The target is an FeS cluster biogenesis domain-containing protein from Vagococcus vulneris: MIRMRLTISDDVLKVVPELKKGFVLTLNDGSNDFSSAQGCCMIGERCLLIPTDSLIEPFNIVVNSNVSKVWISKYDTMFINGNMTLDINPTAKTIMLRNDGGIIDSNVTVYKETATKVN

The starting binder is a nanobody (VHH): QVQLVESGGGSVQAGGSLRLSCAASGSTSSLKAMGWFRQAPGKEREGVAALLIPIGYTYYADSVKGRFTVSLDNAKNTVYLQMNSLKPEDTALYYCAASSRLTSRLRRPEVYNYWGQGTQVTVSA

A model of the two together, with the target as the first chain:
Amino acid sequence: MIRMRLTISDDVLKVVPELKKGFVLTLNDGSNDFSSAQGCCMIGERCLLIPTDSLIEPFNIVVNSNVSKVWISKYDTMFINGNMTLDINPTAKTIMLRNDGGIIDSNVTVYKETATKVN
Amino acid sequence: QVQLVESGGGSVQAGGSLRLSCAASGSTSSLKAMGWFRQAPGKEREGVAALLIPIGYTYYADSVKGRFTVSLDNAKNTVYLQMNSLKPEDTALYYCAASSRLTSRLRRPEVYNYWGQGTQVTVSA
Repeated sequence: MIRMRLTISDDVLKVVPELKKGFVLTLNDGSNDFSSAQGCCMIGERCLLIPTDSLIEPFNIVVNSNVSKVWISKYDTMFINGNMTLDINPTAKTIMLRNDGGIIDSNVTVYKETATKVN
Repeated sequence: QVQLVESGGGSVQAGGSLRLSCAASGSTSSLKAMGWFRQAPGKEREGVAALLIPIGYTYYADSVKGRFTVSLDNAKNTVYLQMNSLKPEDTALYYCAASSRLTSRLRRPEVYNYWGQGTQVTVSA
């Protein structure tokens, strides 16, 4: 069993409060239809956070976190693993993901595209 | 069991607009995604636009970004496709599709359980 932990700083939650409901932690590399990369299967320098309160296929692996439920796919675990932290770079003001081996992504992207509700 | 009925297709000149509607009926509370596919003669069916229910996250094919908008009327179980700045290459049979799976694979037709009969869109030069 692979054990992963994600510690999310209060500074990240101030900038992206919707993460408190839960989120997917994945790659912004075209491996999913939320990615901004077009037709590129490059293993990216960019990670993607997708706020959600529900499991979205294929993100069916739970990462233990200090705040909310975090989902990841088996594919993502090849690149995103270990004892991780999500924090704000105080100079660049970007979201940064690290583990014991160093920086995984120094500029994490948060997914924002939603349909207009029609009532 | 879910039934999907498309409407709003037709013929327009290039630069024109059309709005497609897809009404879902039956066991609609189980639906987690709805979207639009299109198929031109001699081509494979391709994903055009889709959204997750109830989250509202959207997908658009690159060829339609900025011109097409997908939206949902949750009270009517109806998804719409607003198509602006239409081009002759948008000519196709447009299908509504729906899935009971909450998935990040919105462009893949195999994840959709339910399909409409299609509505023709023809764009003349």

Residues are numbered sequentially along each chain, not by an antibody scheme. The site consists mostly of loops and draws on three stretches of the target: one around Asp33 and Phe34, one from the strand residues Ile50 and Pro51 to Phe59, and the C-terminal segment from Tyr111 onward. The binder's CDR3 lies against the first two, CDR2 reaches all three, and the adjoining framework meets target Val118. All structures and binding effects described here are computed predictions, not experimental observations. Each candidate is built from, and compared with, the best design so far, called the reference.

The first candidate carries Arg101→Tyr in CDR3 and ranks far lower than the starting design. Arg101 forms a salt bridge with target Glu57, which a neutral ring cannot reproduce. The tyrosine variant cannot be placed on the target with confidence, however, so the structural cause remains uncertain.

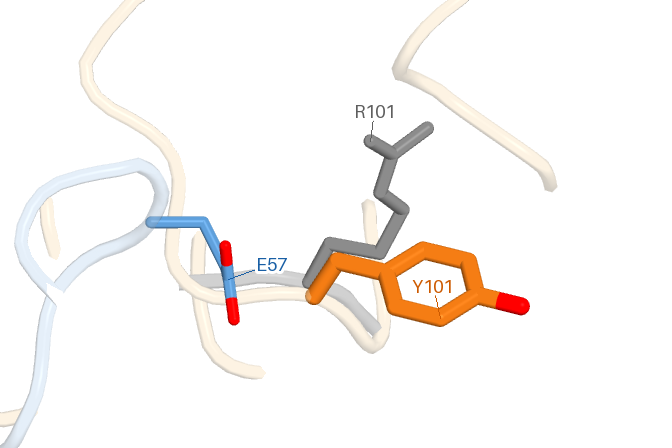
Arg101→Tyr beside target Glu57, with the old side chain in gray, the new one in orange and the target in blue. These views use one predicted model apiece and draw its polar contacts as dashes; the discussion ignores those that don't recur across predictions.

Arg105→Lys, also in CDR3, is predicted to be tolerated, ranking about level with the reference. The arginine only grazes target Asp33 and Pro58, whereas the lysine hydrogen-bonds to the backbone of target Ser31. The charge is conserved and the new bond brings no evident benefit, so Arg105 stays.

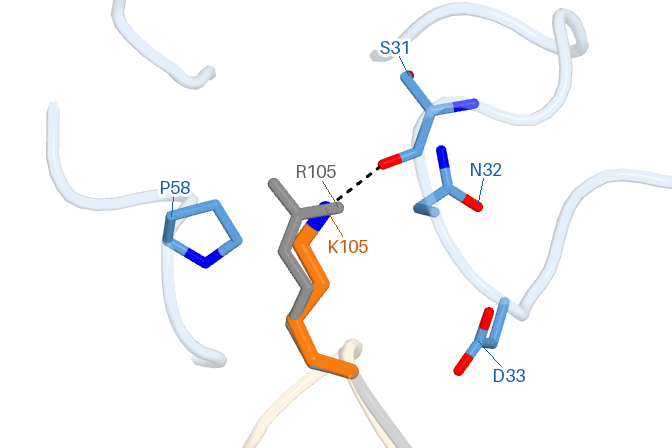
Arg105→Lys with target Ser31, Asn32, Asp33 and Pro58.

With Leu106→Phe in CDR3, computed binding goes up sharply. Both residues hydrogen-bond through their backbone to target Asp33, but phenylalanine also rests against Asp33 and Phe34. Its broad ring probably covers surface that leucine leaves open, outweighing the loss of binder Tyr59's packing against Asp33. This candidate becomes the reference.

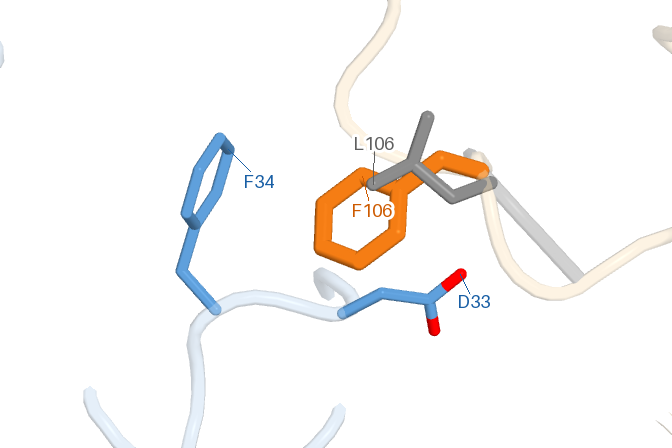
Leu106→Phe with target Asp33 and Phe34.

Gly56→Val in CDR2 weakens the modelled interaction. Glycine makes a main-chain hydrogen bond with target Ala115, which valine trades for contact with target Val118. A branched side chain may prevent the two backbones from approaching closely, and glycine is retained.

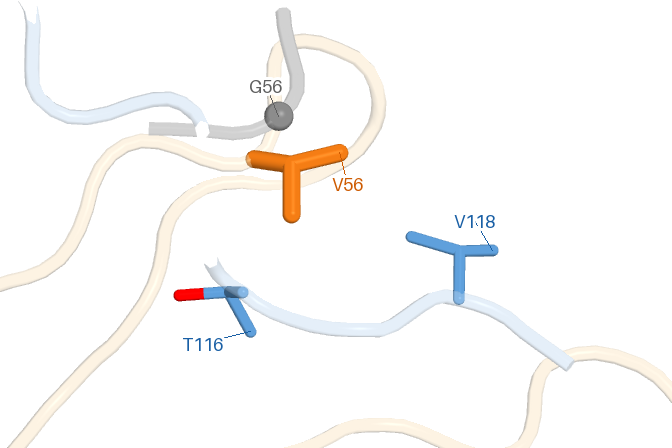
Gly56→Val near target Thr116 and Val118.

The next candidate combines Thr58→Ala in CDR2 with Arg101→Leu in CDR3, and it ranks higher. Ala58 keeps the backbone hydrogen bonds to target Tyr111 and Glu113 and the packing against Ala115, giving up only the contact with Thr114. Leu101 lies against target Glu57 in place of the salt bridge, and binder Arg107 loses its own bridge to target Asp33. Neither ion pair therefore seems essential, perhaps because exposed charges are already well served by water. The gain cannot be assigned to either change alone, and both enter the reference.

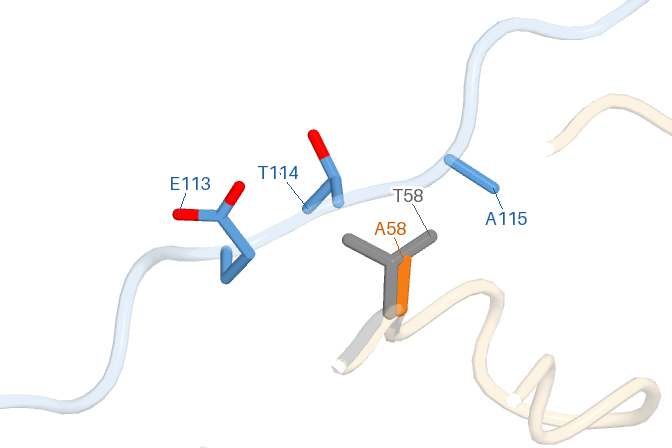
Thr58→Ala with target Glu113, Thr114 and Ala115.

Together, Ile55→Ser and Tyr59→His in CDR2 are predicted to be damaging. Isoleucine leans on target Ile56, while the small, polar serine finds no lasting partner. His59 hydrogen-bonds to the backbone of target Asp33, which tyrosine only brushed, and binder Leu51 and Asp73 gain contacts with the target's C-terminal segment. The lost hydrophobic contact may outweigh these additions, although the histidine could also be responsible. Neither change is kept.

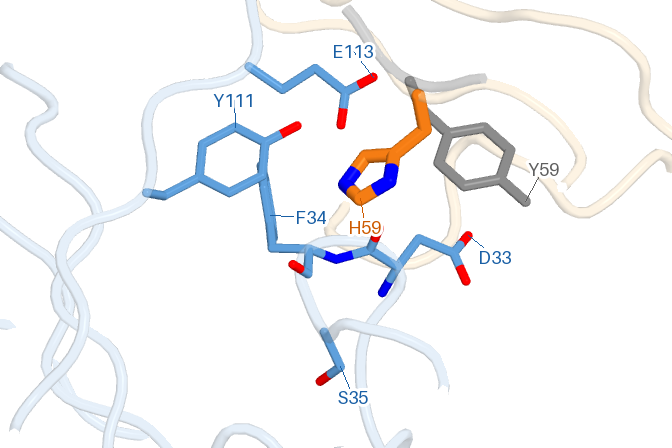
Tyr59→His among target Asp33, Phe34, Ser35, Tyr111 and Glu113.

Ala58→Thr and Phe106→Leu restore two starting residues, and computed binding goes down steeply. Thr58 here lacks the main-chain bond to target Glu113, and Leu106 gives up the packing against target Asp33 and Phe34. Contacts recovered by binder Tyr57, Tyr59 and Arg107, including the salt bridge, do not compensate. The earlier single change at position 106 suggests that removing the ring accounts for much of the loss.

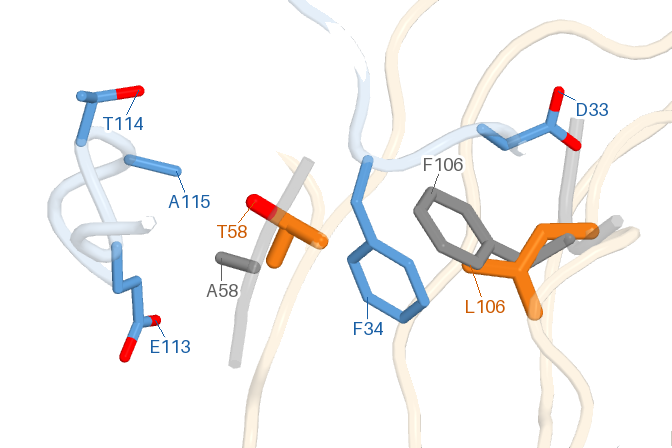
Ala58→Thr and Phe106→Leu with target Asp33, Phe34, Glu113, Thr114 and Ala115.

A candidate with Leu102→Ile and Arg108→Gln, both in CDR3, ranks lower. Isoleucine preserves leucine's contact with target Ile56 and its main-chain bond to Glu57, while position 108 remains at the fringe of target Asp33. The contacts do not explain this result, and the reference stands.

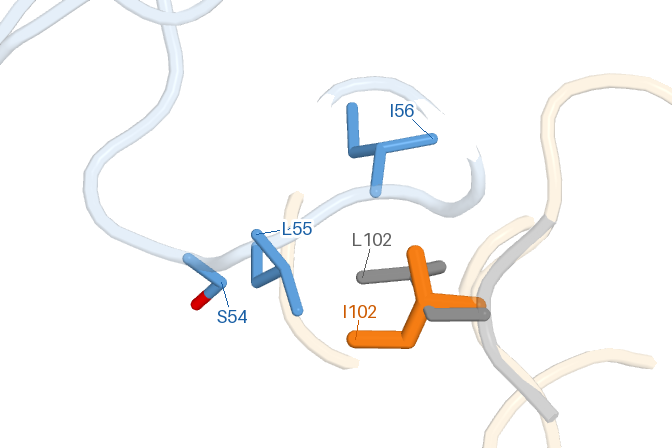
Leu102→Ile beside target Ser54, Leu55 and Ile56.

When Ile55→Glu is paired with Tyr57→Asn in CDR2, the modelled interaction gets much weaker. Tyr57 nestles among target Ile50, Pro51, Tyr111 and Thr114 and hydrogen-bonds to the Pro51 backbone, whereas the shorter asparagine makes only glancing contacts. Glu55 abandons target Ile56, and binder Ser104 loses a hydrogen bond to the backbone of target Glu57. Stripping nonpolar surface from two nearby positions is the likely cause, though their shares cannot be separated.

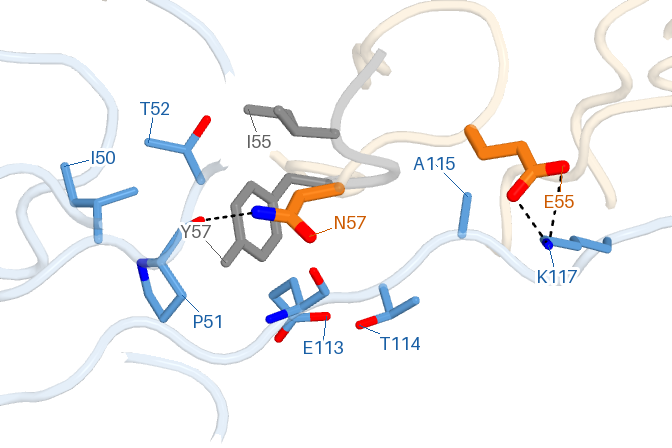
Tyr57→Asn and Ile55→Glu with target Ile50, Pro51, Thr52, Glu113, Thr114, Ala115 and Lys117.

Leu102→Trp is predicted to be severely damaging. The main-chain bond to target Glu57 survives, but the side chain now rests on target Ser54 instead of Ile56. The indole may be too large for the place leucine occupies, and extra contacts from binder Leu51, Tyr57 and Ala58 do not make up the difference.

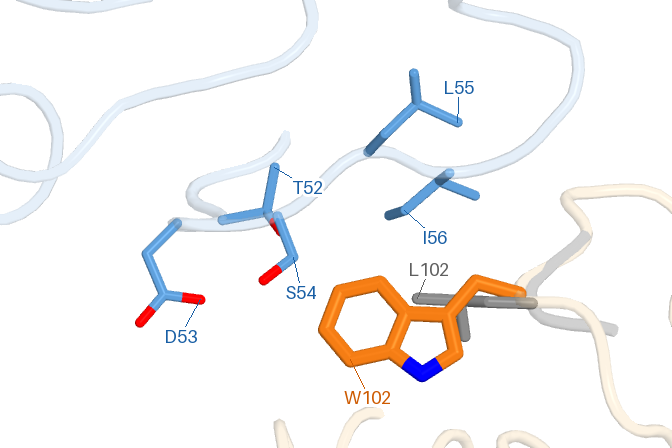
Leu102→Trp along the target loop from Thr52 to Ile56.

Leu102→Phe places a smaller ring at the same position and also ranks far lower. It keeps both of leucine's interactions and adds packing against target Ser54 and Leu55, with further contacts appearing elsewhere. The contacts alone thus give no reason for the decline. The two aromatic variants together suggest that this loop accommodates a rigid ring poorly, even one that touches more of it. Leu102 remains.

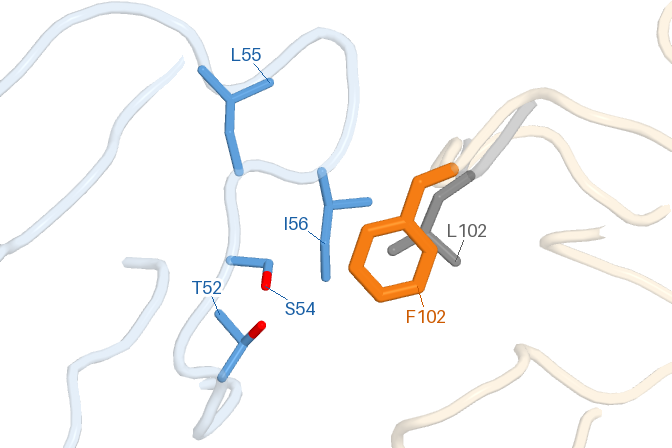
Leu102→Phe with target Thr52, Ser54, Leu55 and Ile56.

With Leu52→Tyr in CDR2, computed binding goes down markedly. Either residue sits against target Phe34, and the candidate even gains contact between binder Ala58 and target Thr114, as well as the salt bridge from binder Arg107 to target Asp33. Crowding or a poorly satisfied hydroxyl could be at fault, but the contacts do not establish either.

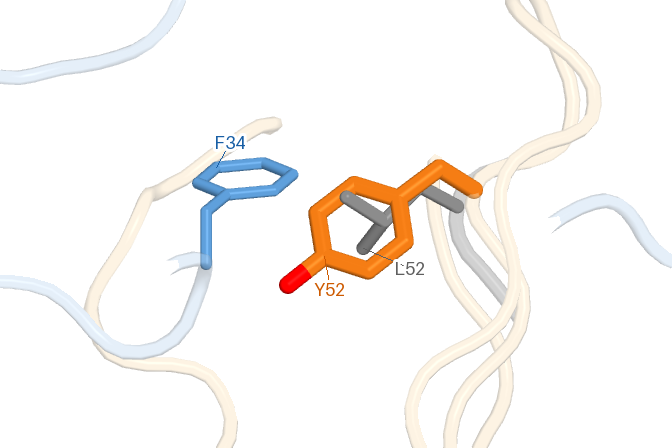
Leu52→Tyr next to target Phe34.

Combining Ala58→Thr with Phe106→Tyr makes the modelled interaction weaker. Tyrosine keeps the packing against target Asp33 and Phe34 and adds a hydrogen bond to the Asp33 backbone. Thr58 bonds to target Glu113 through its side chain, but loses alanine's backbone bonds and its contact with Ala115. The penalty is smaller than when Thr58 accompanied Leu106, which supports a preference for a ring at 106. Whether the remaining cost comes from threonine or tyrosine is unresolved, and neither is adopted.

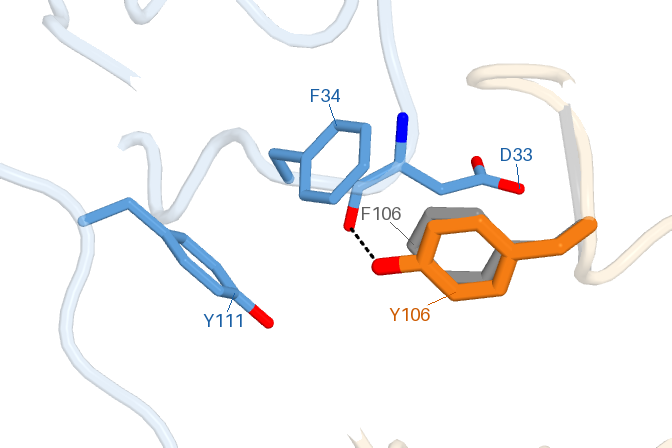
Phe106→Tyr with target Asp33, Phe34 and Tyr111.

The single change Tyr57→Trp ranks lower than the reference. Tryptophan still meets target Ile50, Pro51 and Tyr111, and reaches Phe34 and Glu113 in place of Thr114. However, the hydrogen bond to the Pro51 backbone disappears, and binder Ala58 no longer rests on target Ala115. Despite new contacts elsewhere, tyrosine's size and hydroxyl appear to suit this patch better.

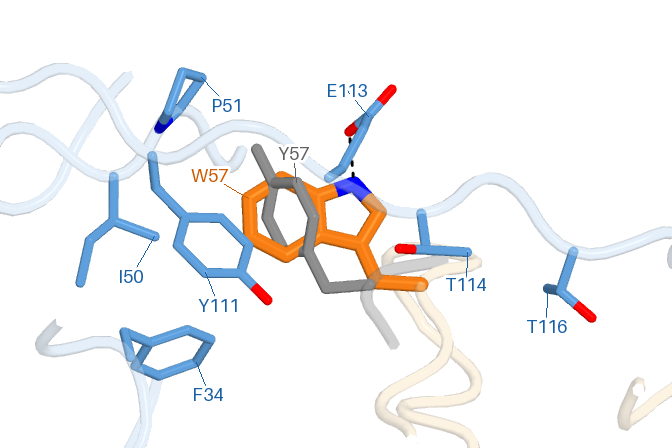
Tyr57→Trp among target Phe34, Ile50, Pro51, Tyr111, Glu113, Thr114 and Thr116.

Ile55→Pro with Gly56→Gln is predicted to be damaging. Proline loses the contact with target Ile56, and glutamine merely skims target Glu113 to Ala115, without glycine's main-chain bond. Both changes narrow the conformations open to the backbone, so either could disturb how CDR2 meets the target. The reference is unchanged.

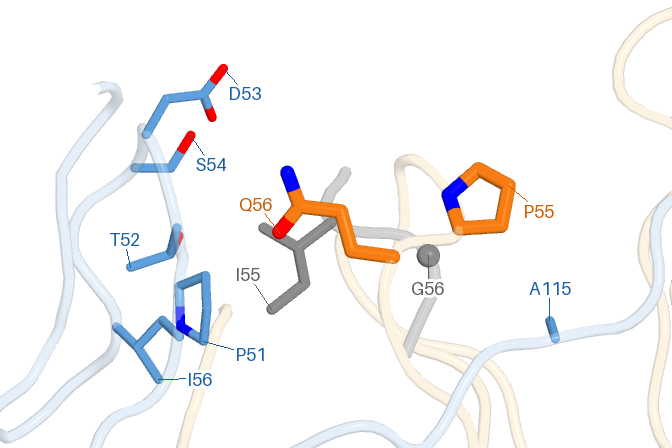
Gly56→Gln and Ile55→Pro with target Pro51 to Ser54, Ile56 and Ala115.

Tyr59→Trp in CDR2 is predicted to be advantageous. Tyrosine lies just within reach of target Asp33, and tryptophan makes similarly light contact with both Asp33 and Tyr111. The larger ring might shelter the edge of the interface, but such faint contacts hardly explain the gain. Trp59 is carried into the reference.

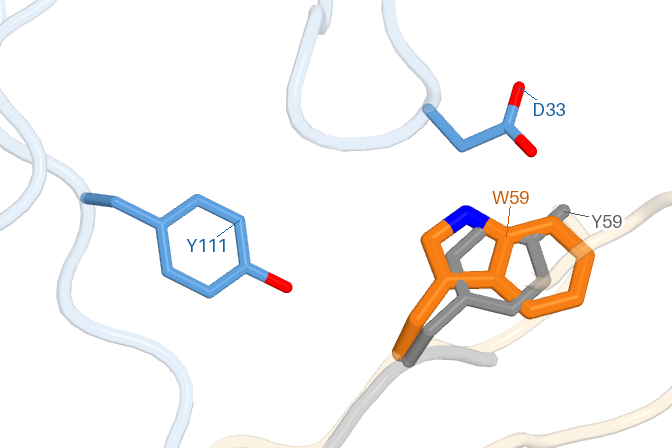
Tyr59→Trp with target Asp33 and Tyr111.

For Ile55→Leu together with Phe106→Val, computed binding goes down substantially. Leu55 keeps target Ile56 and adds Thr52, while Val106 holds on to target Asp33 but no longer reaches Phe34. New contacts from binder Ala58, Trp59 and Val70 do not rescue the candidate. Loss of the aromatic contact fits the other results at 106, although a cost from Leu55 cannot be excluded.

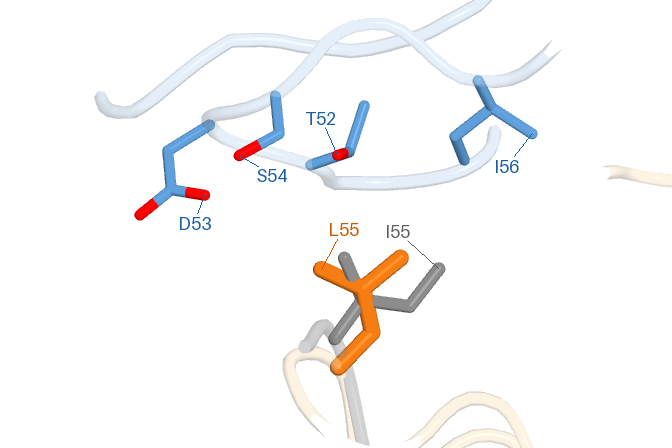
Ile55→Leu beside target Thr52, Asp53, Ser54 and Ile56.

A candidate carrying Ala58→Asn ranks lower. Asparagine packs against target Thr114 and hydrogen-bonds to its backbone, but the main-chain bond to target Glu113 is lost, as is the contact of binder Tyr60 with that residue. The larger side chain probably shifts the alignment of the two backbones, and alanine is kept.

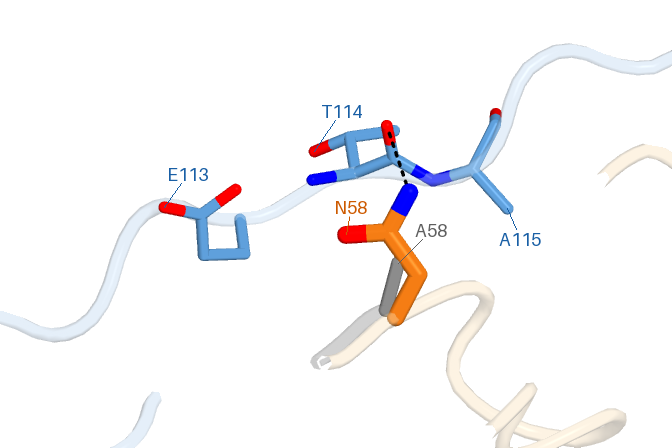
Ala58→Asn with target Glu113, Thr114 and Ala115.

The best design overall carries Thr58→Ala, Tyr59→Trp, Arg101→Leu and Leu106→Phe. It ranks far higher than the starting nanobody, and its interface is predicted with confidence.

Its sequence is: QVQLVESGGGSVQAGGSLRLSCAASGSTSSLKAMGWFRQAPGKEREGVAALLIPIGYAWYADSVKGRFTVSLDNAKNTVYLQMNSLKPEDTALYYCAASSLLTSRFRRPEVYNYWGQGTQVTVSA

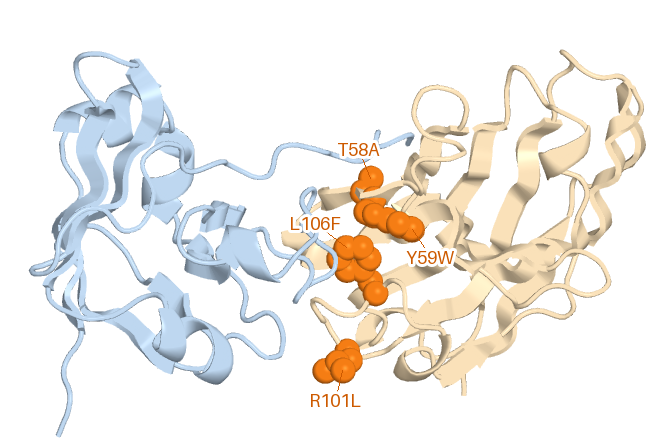
The final complex, with the target in pale blue, the binder in pale orange and the side chains that differ from the start as orange spheres.

Against this target, the predictions favor a binder that pairs its backbone with the target's loops and supports that pairing with well-fitted, largely nonpolar side chains. In CDR3, Leu102 and Ser104 make main-chain bonds to target Glu57, while Ser104, Phe106 and Arg107 engage target Asp33. Position 106 does best with an aromatic ring that reaches target Phe34, whereas 102 does best with leucine against target Ile56. Position 101 can do without a positive charge, since leucine serves there alongside Ala58.

In CDR2, the favored residues are Leu52 against target Phe34, Gly56 bonded to target Ala115, and Tyr57 on the patch around target Pro51 and Tyr111, with tryptophan at the peripheral position 59. A hydrophobic residue at 55 and a small one at 58 also appear preferable, though that evidence comes mostly from paired changes. The binder's framework extends the backbone pairing through Leu72, which bonds to target Thr116 and Val118.

The predictions argue against the aromatic replacements tried at binder positions 52, 101 and 102, added bulk at 56, replacement of Tyr57 and removal of the ring at 106. Extra contacts and salt bridges are a poor guide here, since several candidates gain them and still rank lower. Side chains that fit while leaving the backbone hydrogen bonds intact are the better prospect for predicted binding.